Side-chain substitutions in a nanobody against L-dopachrome isomerase

The surface this nanobody covers on L-dopachrome isomerase from Panagrolaimus is mostly helical, formed by two stretches of the chain that mix aromatic, polar and charged side chains. Nothing here has been measured: the structures and all changes in binding are a model's predictions.

Target sequence: MPIVKLYTNHKVTANFGKDFSAFLSTTLNKPSSGLFVIVKDQEALTLGGESDDRIVVLELKAVGILNNTSNIGYARAITEYLTQCIDVKPERCIIDFVLLDPAFIGRQGTTVEELLKIEK

Starting nanobody: QVQLVESGGGLVQAGGSLRLSCAASGFTHGISSMAWFRRAPGKEREFVAAIFFSVNFAFYTDSVKGRFTISRDHAKNTVSLQMNSLRPEDTAVYYCAARELNDRSKTWSYYWGQGTRVTVSA

A model of the two together, with the target as the first chain:
């Protein structure tokens, strides 16, 4: 279950969260029903002591899909998407990948670890 | 030498359709995405549509959603823009653009084609 949180100092459109969720569903190869996307726009952000240009910080937390090989592909695709949609320069788009333990994520009144046993 | 060549532009009546094509060559490190931009008379170049090759994902500027479709040819380095329900305000020079897969500059700048003219008459 990916939990995705985007912070930006830019104001995004009303449809950004829905559109980004669809993009992430394809990019991560996960159904939309399994994605949780949080958008925090117009945040006070500083990168390298500067805040005048656009900044994106993305937390991408997930079970089972994150490793260096896959993360290179995710980082490329996500950064390209955000350069188009937010007009952020690639060097000002930072992604924090966090590998989650399925026993420590609750969903549907149980753990993701238990849900994975049922879906097999 | 990197080269992007657009084709398929022309004159069409409002409500009609056109299909633009773009062939890319000379990208020794591959292409990560391709896009269409347009420049209407007296206006700045604006984004129209893009497709990411790694995830085969397309997205569009709001004014063309539902009317335009970007698609990738199975030849991998060719994209098309199917333009349906054309309006006079779609009149512009349409530019193909591409980003290289391993852009060492890290600015991820586009390479640009020379453009193909689309005119939509009332």

Numbering runs sequentially along each chain and follows no antibody scheme. Each trial alters the baseline, the best design so far.

Trial 1. Binder W108, in CDR3, lies against target T79, E80 and P90. What does W108N do?

Prediction: It diminishes predicted binding, and W108 stays. The model cannot place the variant reliably. A small amide probably cannot cover the surface that tryptophan's broad ring spans.

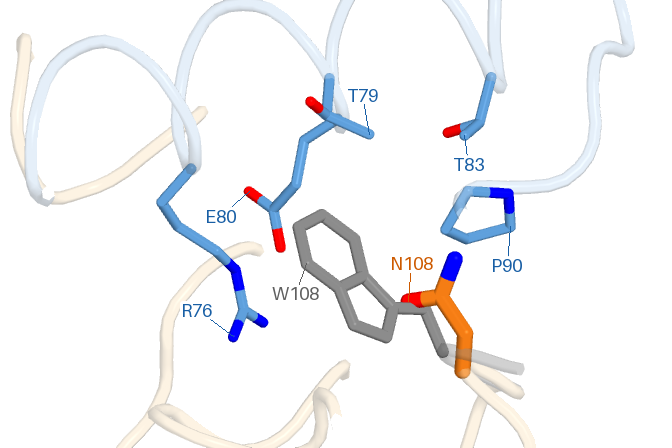
W108N laid onto the earlier pose, with the old side chain gray, the new one orange, and target R76, T79, E80, T83 and P90 blue. Only one of the repeated predictions is pictured each time, with dashes for its possible hydrogen bonds; a bond that most other predictions lack is treated as absent in the text.

Trial 2. D103 in CDR3 only grazes target R76. How does D103E fare?

Prediction: It is predicted to boost binding greatly and joins the baseline. E103 forms a salt bridge with R76. The charge is unchanged, so the extra methylene likely supplies the necessary reach.

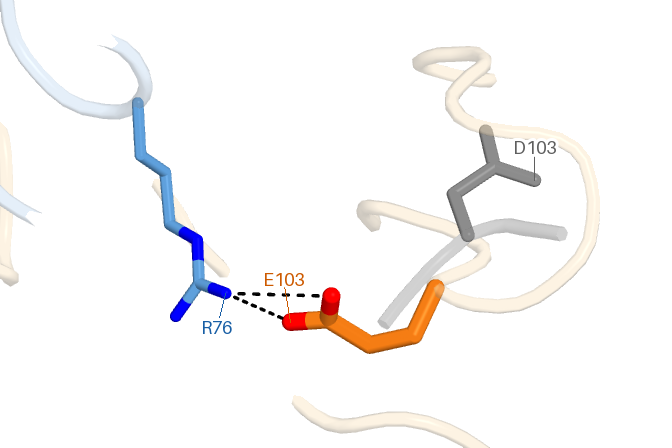
D103E beside target R76.

Trial 3. F57 in CDR2 rests on target A22, F23 and T26. What follows from F57Y?

Prediction: Modelled binding diminishes sharply, so F57 remains. No dependable pose emerges, but the added hydroxyl may be hard to accommodate on this largely nonpolar patch.

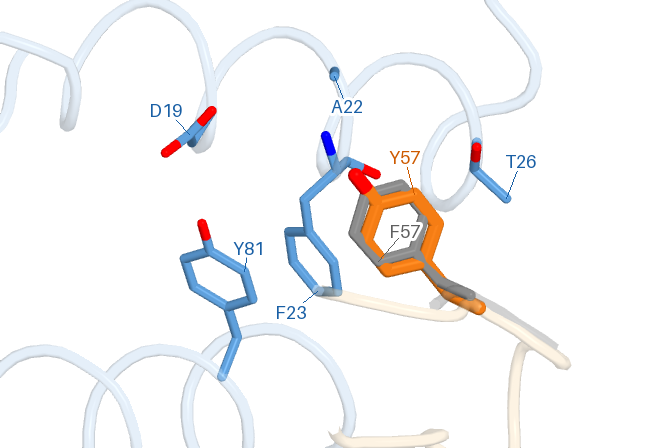
F57Y with target D19, A22, F23, T26 and Y81.

Trial 4. S32 in CDR1 hydrogen-bonds to target E80. What happens with S32G?

Prediction: The substitution is expected to diminish binding greatly and is dropped. The variant's placement is uncertain. Glycine lacks the hydroxyl that meets E80 and may also loosen the loop.

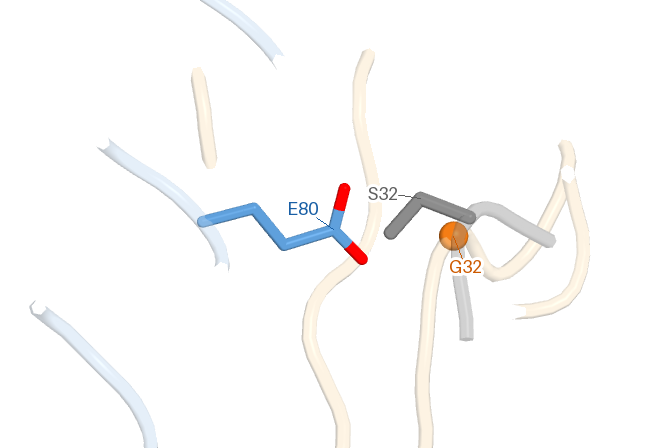
S32G beside target E80.

Trial 5. S33 in CDR1 hydrogen-bonds to target E80, while K106 in CDR3 sits near the like-charged target R76. What do S33G and K106N do together?

Prediction: They strongly diminish computed binding, leave the pose unresolved, and are discarded. Losing the serine's bond may outweigh any relief from repulsion, though the two effects cannot be separated.

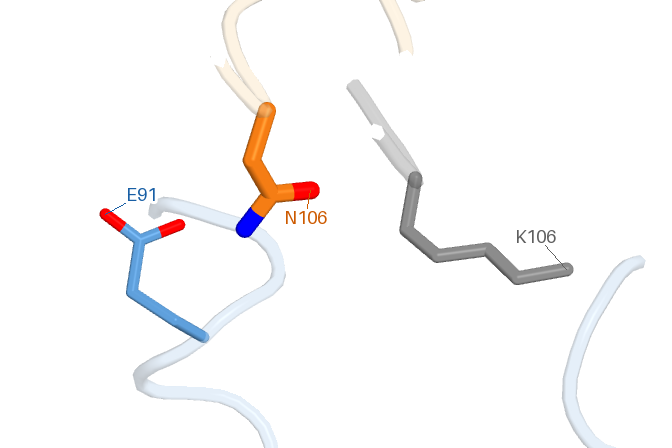
K106N laid onto the earlier pose, with target E91.

Trial 6. L101 in CDR3 leans on target R76. How does L101Y compare?

Prediction: Tyrosine is predicted to boost binding and is carried forward. It touches the same residue, perhaps offering a flat, polar-tipped ring that suits arginine better than a branched aliphatic chain does.

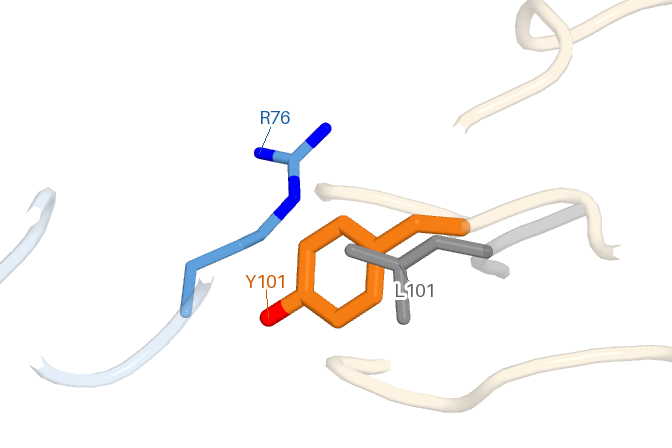
L101Y beside target R76.

Trial 7. In CDR3, Y101 contacts target R76, and Y110 brushes target T83 and P90. What comes of Y101S with Y110F?

Prediction: Expected binding diminishes steeply, and both tyrosines stay. The model settles on no clear arrangement. Removing the ring beside R76 is a plausible cause, but Y110F may contribute.

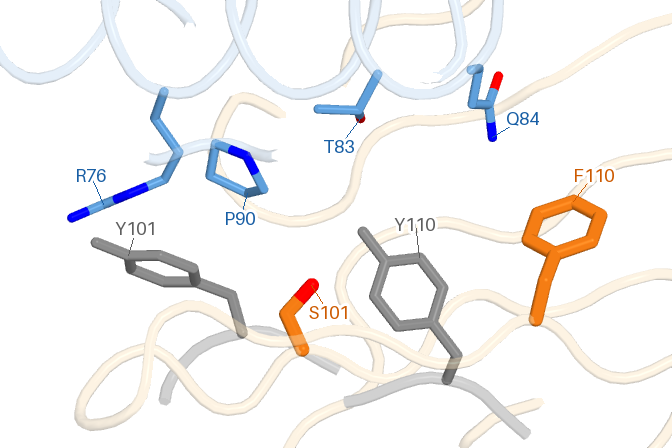
Y101S and Y110F with target R76, T83, Q84 and P90.

Trial 8. Binder F57 covers target A22, F23 and T26, and binder W108 now spans target R76, T79, E80 and P90. What is the effect of F57N plus W108Y?

Prediction: The pair is predicted to diminish binding greatly and is set aside. There is no trustworthy pose to inspect. Shrinking two large side chains at once may sacrifice too much packing.

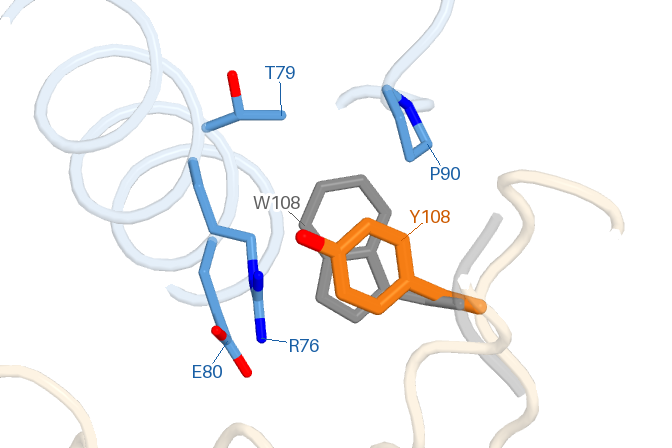
W108Y laid onto the earlier pose, with target R76, T79, E80 and P90.

Trial 9. F52 in CDR2 sits against target E80, Y81 and Q84. What does F52H do?

Prediction: Histidine markedly diminishes modelled binding, so the baseline holds. The bound arrangement is unclear, but a polar ring may be a poor match for the surface around Y81.

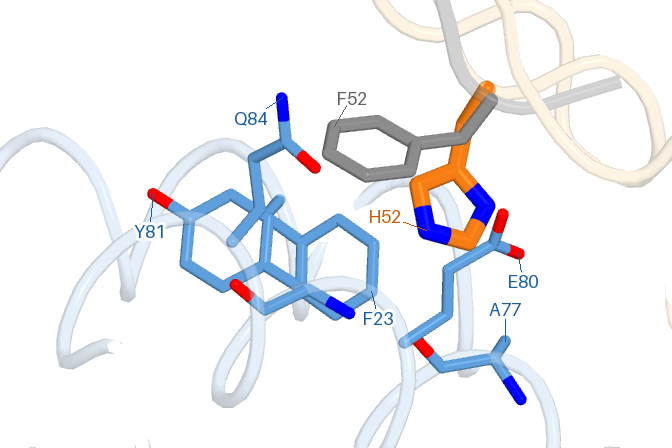
F52H with target F23, A77, E80, Y81 and Q84.

Trial 10. In CDR2, V55 touches target T27, and F57 meets target A22, F23 and T26. How do V55I and F57S fare together?

Prediction: Computed binding is about the same, and neither is adopted. S57 makes no lasting contact, while I55 reaches F23 and T26, possibly compensating for the missing ring. Binder S33 gains hydrogen bonds to target E80 and Q84, and binder F37 meets Q84. Binder F59, D62 and R99 lose contacts with target C85, N15 and the E80 backbone, respectively.

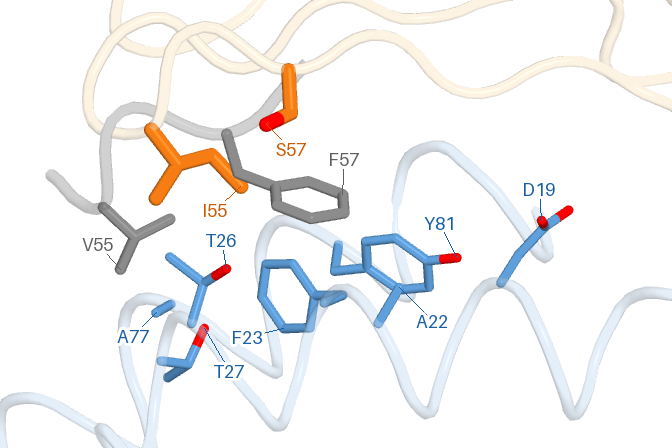
V55I and F57S with target residues including A22, F23, T26 and T27.

Trial 11. A35 in CDR1 scarcely reaches target Q84. What happens with A35T?

Prediction: Modelled binding is essentially unchanged, and A35 stays. Threonine hydrogen-bonds to Q84, but that bond may only repay the cost of taking both polar groups out of water.

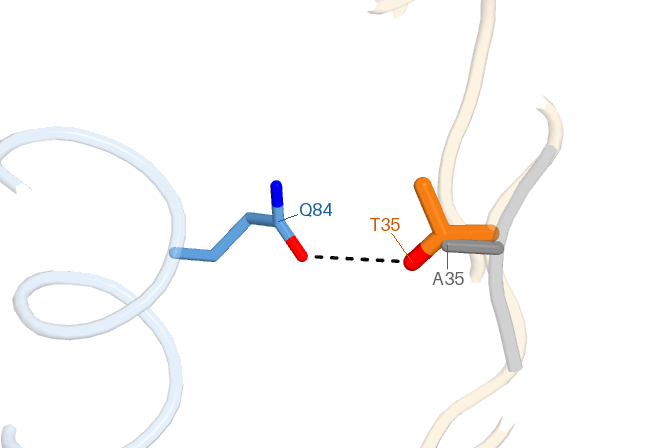
A35T beside target Q84.

Trial 12. R99 in CDR3 lies along target E80, forms a salt bridge with it, and hydrogen-bonds to its backbone and to target T83. What follows from R99L?

Prediction: Leucine is expected to diminish binding severely and is rejected. It touches E80 and T83 without the polar bonds, the likely reason for the loss. Binder V55 also leaves target T27. New links from binder S33, E44 and R45 to target Q84, R54 and D87, respectively, do not make up the difference.

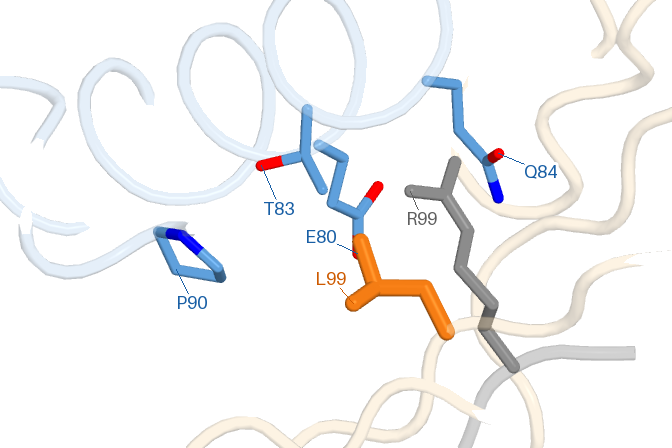
R99L with target E80, T83, Q84 and P90.

Trial 13. Binder Y101 rests against target R76. How does Y101F compare?

Prediction: Removing the hydroxyl diminishes predicted binding, so tyrosine remains. F101 still meets R76, and binder S33 gains a backbone hydrogen bond to target E80. The hydroxyl appears useful, although the contacts do not show why.

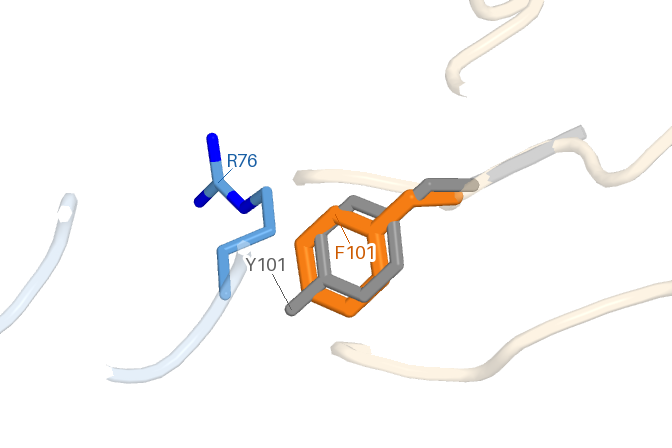
Y101F beside target R76.

Trial 14. Binder S32 hydrogen-bonds to target E80, and binder F52 contacts target E80, Y81 and Q84. What do S32T and F52L do together?

Prediction: They are predicted to boost binding, and both enter the baseline. T32 keeps the hydrogen bond, while L52 retains E80 and Y81 and trades Q84 for target F23. Binder F59 exchanges target D19 for Q84, and binder W108 gains a hydrogen bond to E80. Binder R99 loses its salt bridge, and binder D62 its bond to target N15. Leucine may fit better between F23 and Y81, but neither substitution can be credited alone.

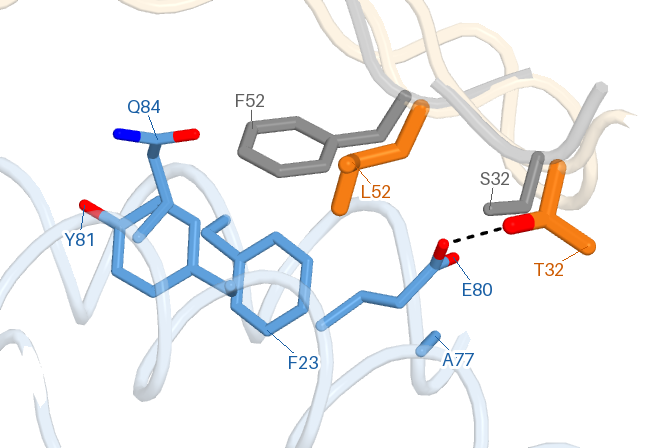
S32T and F52L with target F23, A77, E80, Y81 and Q84.

Trial 15. Binder T32 hydrogen-bonds to target E80, and S54 in CDR2 lightly touches target A77. What comes of T32R with S54W?

Prediction: Computed binding diminishes greatly, and neither is kept. R32 forms a salt bridge with E80 but also presses against the positive target R76, while W54 meets target G73 and A77. Binder Y101 and W108 lose their packing on R76, and the packing of binder R99 shifts from E80 to target Q84. Repulsion and added bulk may together unsettle CDR3.

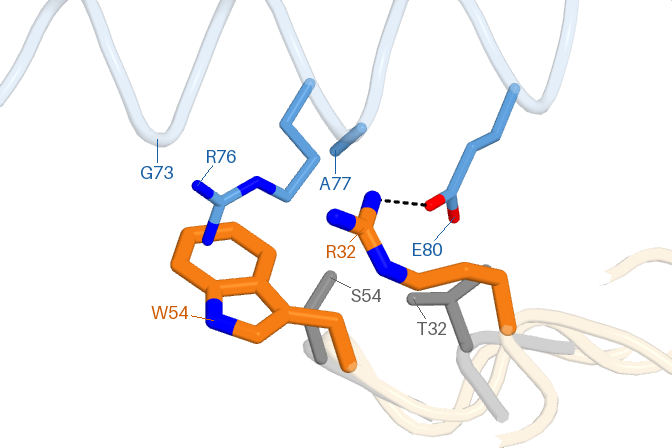
T32R and S54W with target G73, R76, A77 and E80.

Trial 16. In CDR2, L52 contacts target F23, E80 and Y81, and F59 covers target Y81, Q84 and C85. What is the effect of L52Y plus F59V?

Prediction: The combination is predicted to diminish binding sharply, leaving the baseline in place. Y52 loses F23, and V59 retains only Y81. Binder D62 regains its bond to target N15, but binder R99 no longer packs against E80. Reduced packing probably explains the loss, with each substitution's share unknown.

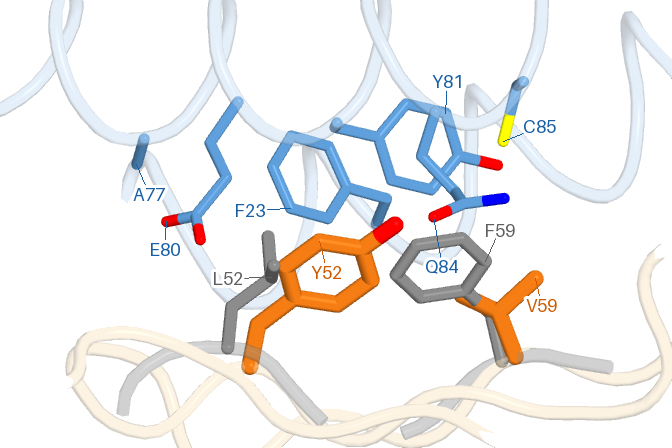
L52Y and F59V with target F23, A77, E80, Y81, Q84 and C85.

The best design overall comes from trial 14 and carries S32T, F52L, L101Y and D103E. Its predicted binding is far better than that of the start, and its interface is modelled with confidence.

Final nanobody: QVQLVESGGGLVQAGGSLRLSCAASGFTHGITSMAWFRRAPGKEREFVAAILFSVNFAFYTDSVKGRFTISRDHAKNTVSLQMNSLRPEDTAVYYCAAREYNERSKTWSYYWGQGTRVTVSA

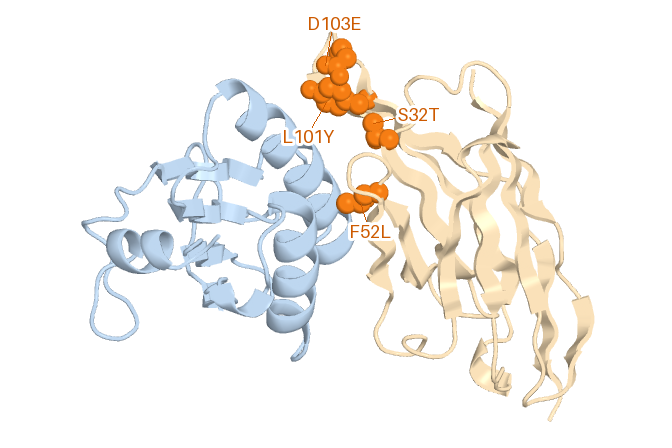
The whole final complex, with the target pale blue, the binder pale orange, and side chains that differ from the start as orange spheres.

Around target R76 and E80, the predictions favor polar partners with enough reach, supported by broad rings. On the binder, that means glutamate at 103 and tyrosine at 101 for R76, a small hydroxyl-bearing residue at 32 for E80, arginine at 99 for E80 and T83, and tryptophan at 108 spanning R76, T79, E80 and P90.

Around target F23 and Y81, they favor nonpolar binder side chains: leucine at 52, tested alongside T32, and phenylalanine at 57 and 59, although serine at 57 is tolerated together with I55. In the framework, F47 meets target Q84 and K65 pairs with target D19, but neither is varied.

The predictions argue against glycine at binder position 32, histidine at 52, tyrosine at 57, leucine at 99, asparagine at 108 and loss of the hydroxyl at 101. They also disfavor the bulky pairing of R32 with W54, whose new contacts come at the expense of existing ones on target R76.